# A nanobody against the KH domain of Era

The site on the type-2 KH domain of the GTPase Era from Fusobacterium nucleatum subsp. nucleatum poses a mixed chemical problem. A strand edge offers backbone hydrogen bonds, the helices beside it present aliphatic side chains, and the sheet carries a tryptophan among charged residues. A binder has to cover the greasy parts without leaving polar groups buried and unpaired.

Target sequence: TRDEIPHSVAIEIINVERKEGKKDKFDINIYVERDSQKGIIIGKDGKMLKEIGVEARKEIEELLGEKIYLGLWVKVKD

Starting nanobody: EVQLLESGGGLVQAGDSLRLSCAASGRTFSIYTVGWFRQAPGKEREFVAAIVSVLGKTYYADSVKGRFTISRDNAKNTVYLQMNSLKPEDTAIYYCAASLGVFFGGYPSASQFDYWGQGTQVTVSS

Co-folded model of the target and the binder:
């Protein structure tokens, strides 16, 4: 959400796994500055992170023209 | 911080059942994705089962599908792994792990889990 995202949120794509005969696997880390900010990104009952994940997966699959596995993980920056 | 403690391991015979518990302290466990991993001597740690965040979708390694069931009791801040029809190949140290995240298909990587228990030994004799 525009109004709830801290100015220092960072996004990193890691662990793009490509194996013959299997879907590609993407992991995306969402970094927040403080442990207390994790709940904001997760949202009530996990709904925000789930919605972000569903939309991200859809957008990536449209871009690539193929189905993928996707993980979204919330981390605290050191 | 979240602290995790596994229990319920032991020595059993092939065909037996065990239930492992992963009790959490420090924070509400229900928003975490929780996984069970295992490591046999001389092998790398491998994924066993996971329950995703509050939504509760479960995933299993092919080697344990139909035999193992992961479940969550939010009131007790505990995740369980019910292991039925145990085989000698299931012998390993079983680890509970937790992280904030969601995933869609595939097996989650152990590297994505921030918090780990100390492990509980399961030994299945023939």

Numbering runs sequentially along each chain and follows no antibody scheme. Every structure and outcome here is a computed prediction, with nothing measured at the bench.

In the starting design, the binder's CDR3 loop lies along the strand edge, where its Leu100, Val102 and Phe104 make backbone hydrogen bonds with target Val74, Leu72 and Leu70, respectively. Binder Thr33, Ser99, Phe103, Pro108 and Gln112 gather around target Trp73. Salt bridges join binder Arg27 to target Asp35 and binder Asp114 to target Lys75. All swaps are made in the binder.

## CDR3 along the target's strands

The first mutant is Phe104His. The phenylalanine ring rests against target Gly53, Val54 and Arg57 in a helix and Leu70 in the strand. This mutant is predicted to bind more weakly than the starting design. Histidine keeps the backbone hydrogen bond but loses the packing, probably because its smaller, more polar ring fills this hollow poorly.

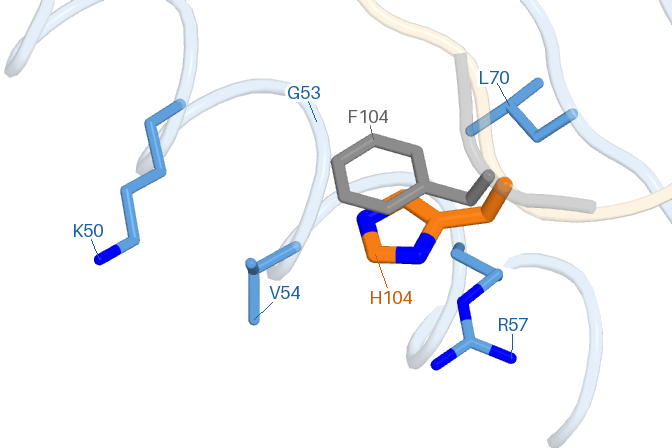
Phe104His, with the old side chain in gray, the new one in orange, and target Lys50, Gly53, Val54, Arg57 and Leu70 in blue. Throughout, dashed lines are the polar contacts of just the one model drawn; the text follows the consensus of the predictions, so the two can differ.

Ser109Arg replaces a CDR3 serine that only grazes target Asn15 and Lys25. The predicted effect on binding is neutral, and serine stays. Arginine lies against target Asn15, but a contact at the rim may be worth little, especially if it brings positive charge near a lysine.

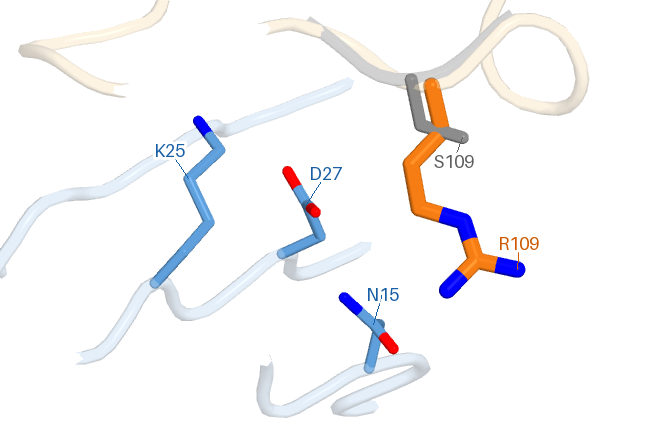
Ser109Arg beside target Asn15, Lys25 and Asp27.

Val102Pro changes a residue that touches target Leu49 and pairs with the backbone of target Leu72. Modelled affinity falls far below that of the best design so far. The mutant cannot be placed reliably on the target. Proline has no amide hydrogen and restricts the backbone, so it likely disrupts the strand pairing.

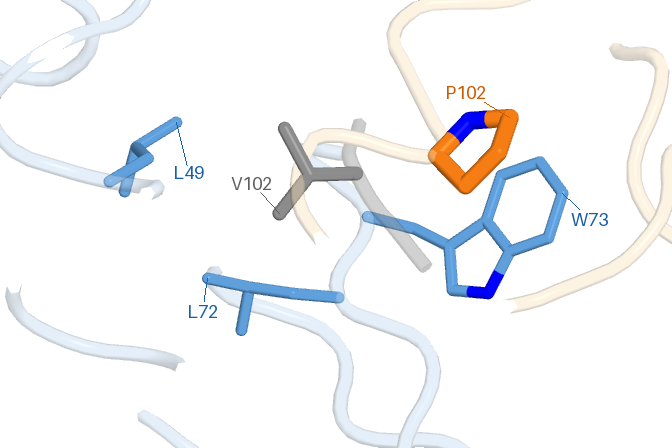
Val102Pro with target Leu49, Leu72 and Trp73.

Next door, Gly101Pro replaces a glycine in faint contact with target Leu49, Leu72 and Trp73. This mutant is expected to bind much more weakly than the best design so far. Again no dependable pose emerges. The glycine sits between residues that pair with the target strand, and proline probably cannot adopt the shape needed there.

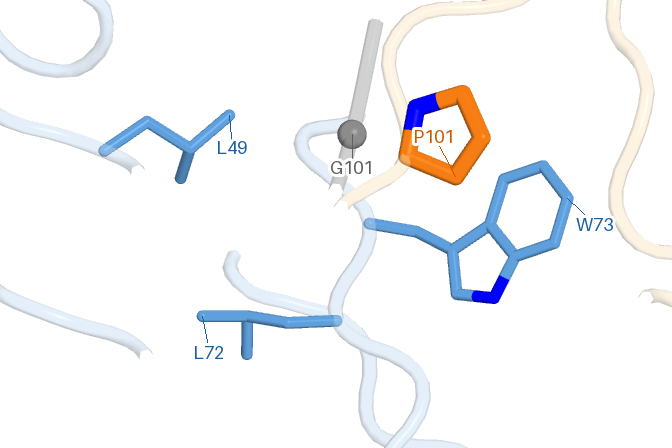
Gly101Pro near target Leu49, Leu72 and Trp73.

Gln112Asn shortens a CDR3 residue that leans on target Trp73 and hydrogen-bonds through its backbone to target Lys75. The computed effect on binding is neutral, so glutamine is kept. Asparagine preserves both interactions, and binder Asp114 now also packs against target Lys75. The extra methylene seems to matter little.

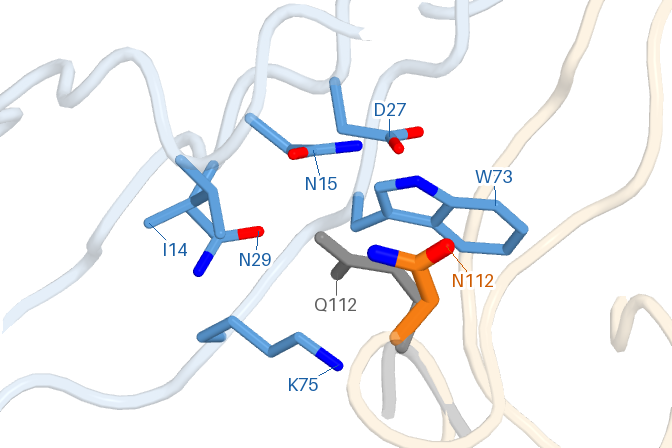
Gln112Asn among target Asp27, Asn29, Trp73 and Lys75.

Gly105Val adds a branched side chain where CDR3 just brushes target Tyr69. Predicted affinity drops sharply, and the starting design remains the best so far. There is no trustworthy pose to read contacts from. The loop may need glycine's backbone freedom here, or may lack room for a bulky group.

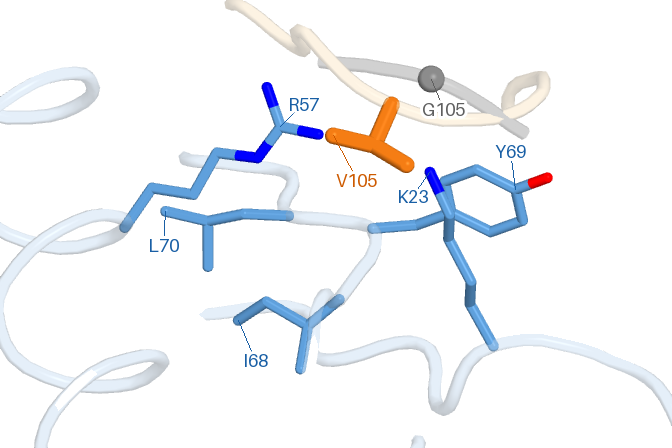
Gly105Val laid onto the earlier design's pose, with target Arg57, Ile68, Tyr69 and Leu70.

## The base of CDR3 and the side facing the helices

Phe113Ile alters the base of CDR3, where the ring makes only glancing contact with target Trp73 and Lys75. The mutant is predicted to bind more strongly than the best design so far, and the swap is carried forward. Isoleucine has no lasting target contact, but other residues shift. Binder Ile31 gains packing with target Ile42, and binder Leu100 with target Val74. Binder Val54 trades target Asp45 for Gly46, while binder Thr33 leaves target Trp73. The smaller side chain may let the loops settle more comfortably.

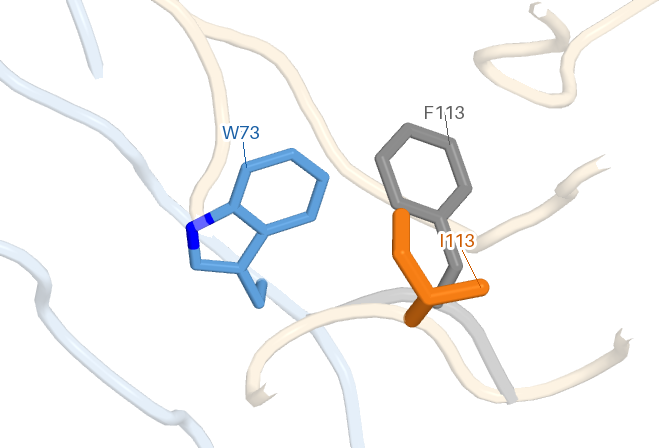
Phe113Ile with target Trp73.

Leu100Ser removes a side chain nestled against target Lys38, Ile42 and Val74, at a position that also pairs with the Val74 backbone. The predicted effect on binding is detrimental. Serine hydrogen-bonds to target Lys38 but gives up the packing and the backbone bond. Binder Ile31 loses target Ile42, and binder Tyr32 moves against target Ile42, Asp45 and Gly46. These new contacts apparently do not repay the loss of a buried leucine.

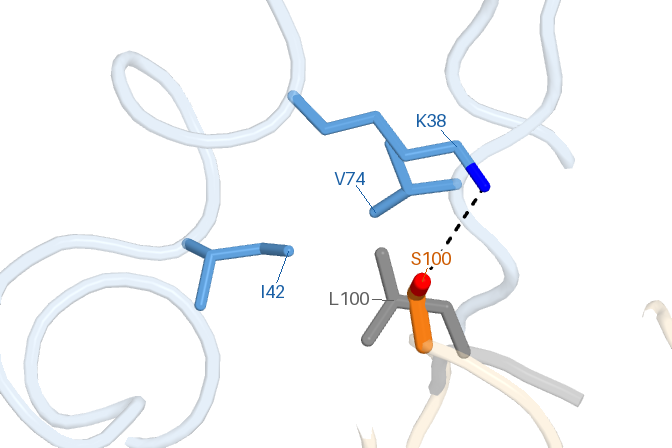
Leu100Ser beside target Lys38, Ile42 and Val74.

Gly105Tyr puts an aromatic ring on the glycine that skims target Tyr69. Computed affinity is far lower than for the best design so far. The tyrosine packs against target Arg57 and Tyr69, while the salt bridge from binder Arg27 to target Asp35 disappears. Since valine also fares badly, the likely cost is a distorted loop, which added contact does not offset.

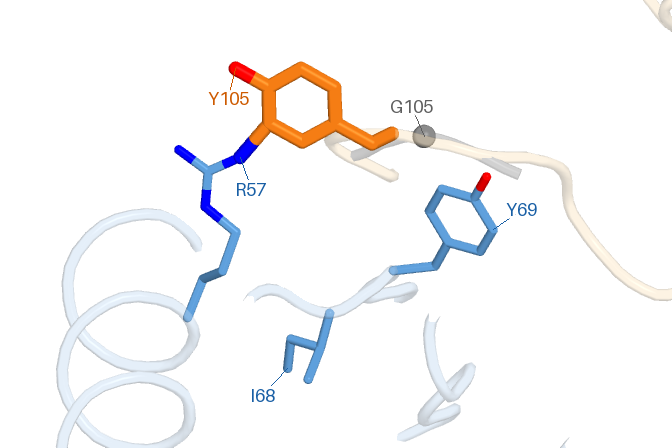
Gly105Tyr with target Arg57, Ile68 and Tyr69.

In CDR2, Val54Tyr enlarges a binder residue that sits against target Gly46 and Lys50. This mutant is expected to bind more weakly than the best design so far. Tyrosine touches target Asp45 and Gly46 but not Lys50, and binder Ile31 parts from target Ile42. The ring may be too large to fit without displacing its neighbors.

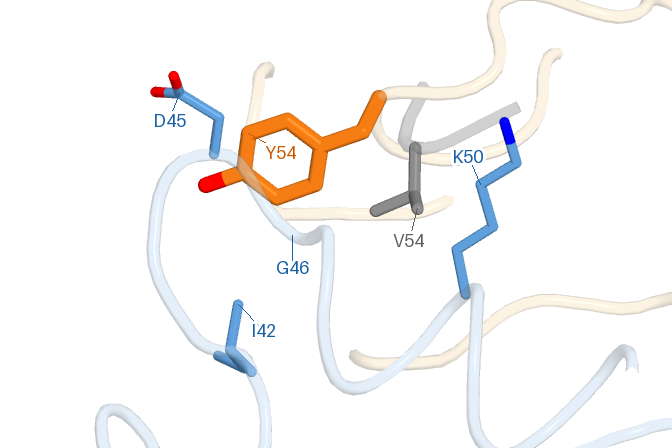
Binder Val54Tyr near target Ile42, Asp45, Gly46 and Lys50.

Phe104Tyr adds a hydroxyl to the ring lodged among target Gly53, Val54, Arg57 and Leu70. The modelled effect on binding is neutral, and phenylalanine stays. Tyrosine keeps the strand pairing and most of the packing, losing target Val54 but gaining a hydrogen bond to the backbone of target Lys50. Taken with the histidine result, this suggests that the six-membered ring is what counts.

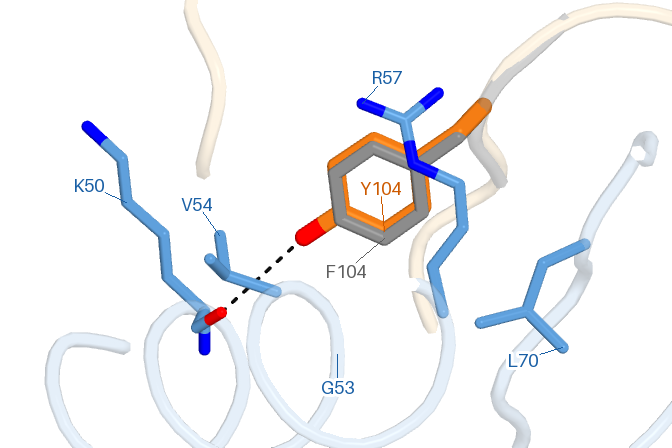
Phe104Tyr among target Lys50, Gly53, Val54, Arg57 and Leu70.

## The sheet face and the surrounding binder loops

Ile113Trp returns to the base of CDR3, where isoleucine makes no persistent contact with the target. Predicted affinity decreases relative to the best design so far. Tryptophan makes no such contact either, so the interface does not explain the result. Isoleucine outperforms both aromatic residues in the predictions, which may reflect limited space within the binder.

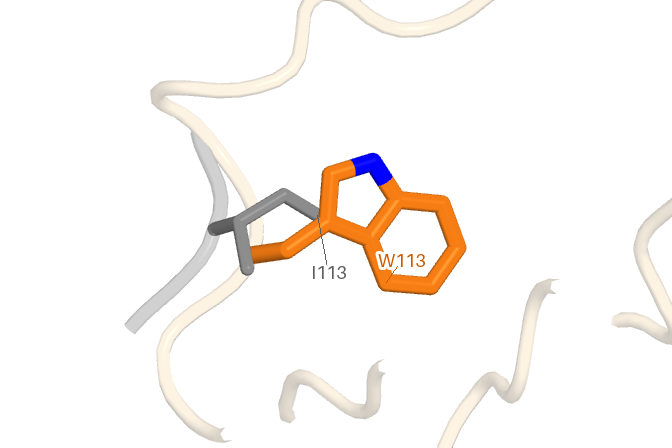
Ile113Trp, with no target residue close enough to be drawn.

Phe103Trp expands the CDR3 ring that lies against target Trp73. The mutant is predicted to bind less tightly than the best design so far. The new ring touches the same residue, leaving the loss unexplained by contacts. Perhaps the larger indole fits awkwardly between the loop and the sheet.

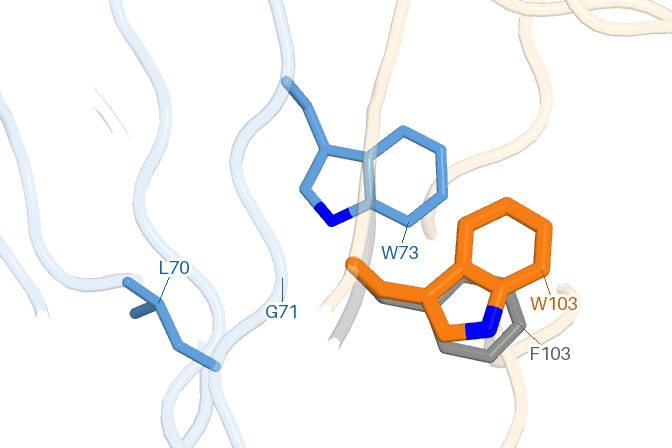
Phe103Trp with target Leu70, Gly71 and Trp73.

Ser109His changes the rim serine, which now lightly touches target Lys25 and Asp27. The predicted effect on binding is neutral, and the swap is not kept. Histidine finds no stable partner on the target. Binder Gln112 gains a hydrogen bond to target Trp73, seemingly too little to matter.

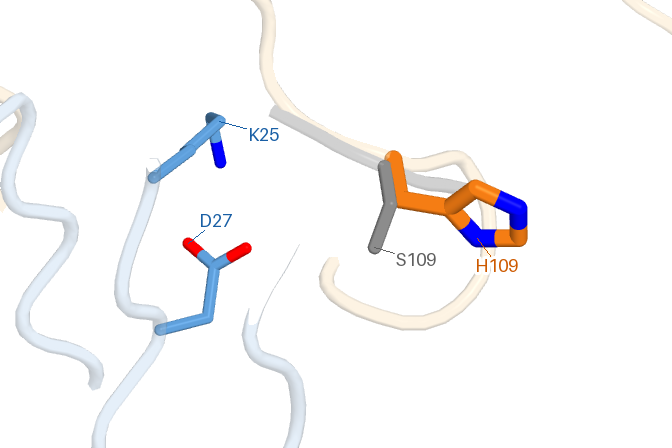
Ser109His near target Lys25 and Asp27.

Ser109Glu places an acid at the same position, just within reach of target Lys25 and Asp27. Computed affinity increases, and this mutant becomes the best design so far, with Ile113 retained. Glutamate packs against target Val16 and Lys25 and forms a salt bridge with that lysine. Because arginine and histidine bring no gain, the negative charge is the likely cause.

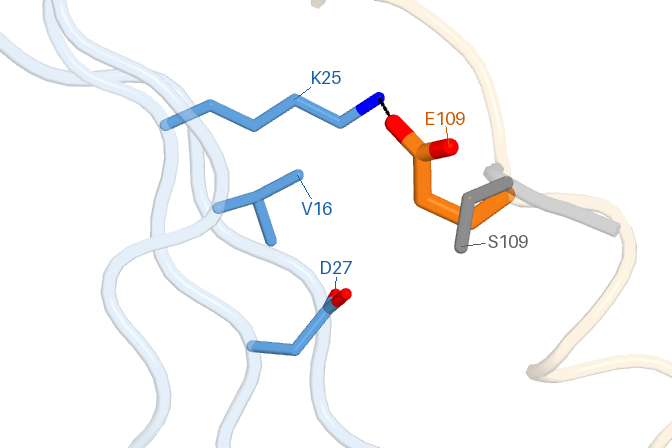
Ser109Glu beside target Val16, Lys25 and Asp27.

Gly106Asp replaces a CDR3 glycine that has only marginal contact with target Tyr69. This mutant is expected to bind more strongly than the best design so far, and the swap joins Ile113 and Glu109. Aspartate forms salt bridges with target Arg18 and Lys25 and packs against target Lys25 and Tyr69. Pairing with this basic patch probably outweighs the loss of the hydrogen bond from binder Ser99 to target Lys75.

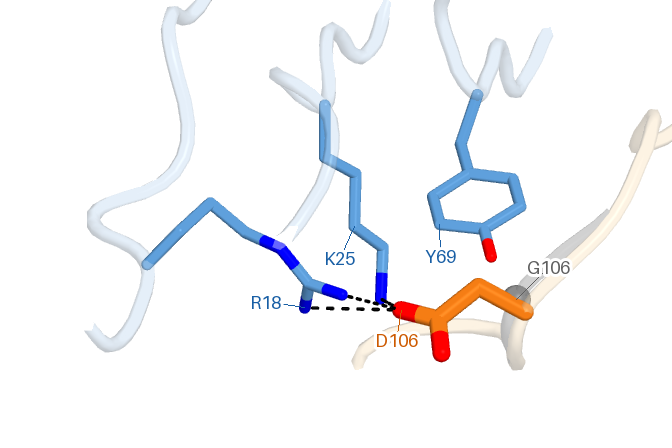
Gly106Asp with target Arg18, Lys25 and Tyr69.

In CDR1, Tyr32Gln removes a ring that has no consistent contact with the target. The predicted effect on binding is severely detrimental, so tyrosine stays. No reliable pose is found, and direct contacts offer no explanation. The ring may support the binding loops from within the nanobody.

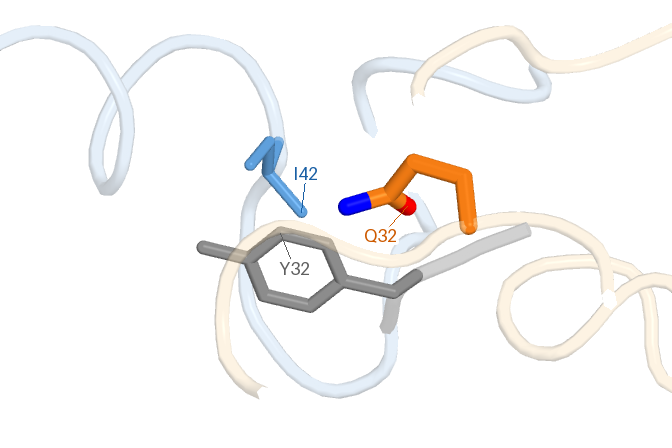
Tyr32Gln near target Ile42.

## The whole interface

The best design overall carries Gly106Asp, Ser109Glu and Phe113Ile. It is predicted to bind far better than the starting design, and its interface is modelled with confidence.

Final sequence: EVQLLESGGGLVQAGDSLRLSCAASGRTFSIYTVGWFRQAPGKEREFVAAIVSVLGKTYYADSVKGRFTISRDNAKNTVYLQMNSLKPEDTAIYYCAASLGVFFGDYPEASQIDYWGQGTQVTVSS

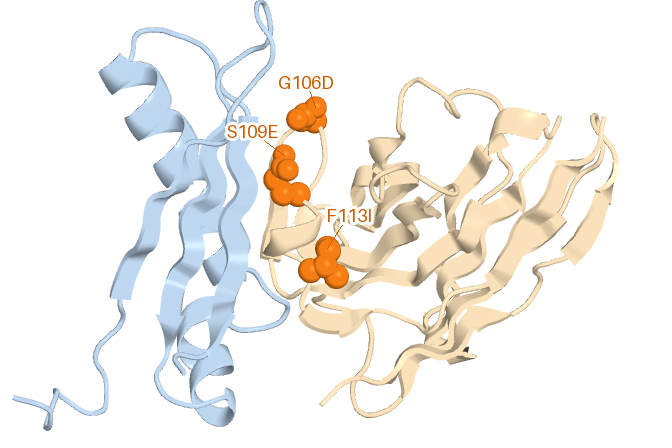
The final complex, with the target in pale blue, the binder in pale orange and the side chains that differ from the start as orange spheres.

The predictions favor a CDR3 that pairs with the target's strand edge through binder positions 100, 102 and 104, with hydrophobic side chains reaching toward the helices: leucine at 100, valine at 102, and phenylalanine or tyrosine at 104. Phenylalanine at binder position 103 suits target Trp73, and a compact valine suits binder position 54. At the rim, they favor acids at binder positions 106 and 109, facing the basic patch of target Arg18 and Lys25. The salt bridges from binder Arg27 and Asp114 are present in the final design, though no swap tests them.

Binder positions with little direct contact also matter, and there the predictions favor glycine at 101 and 105, tyrosine at 32 and isoleucine at 113. They argue against proline in the pairing segment, bulk at 105, smaller polar residues at 32, 100 or 104, and larger rings at 54, 103 or 113.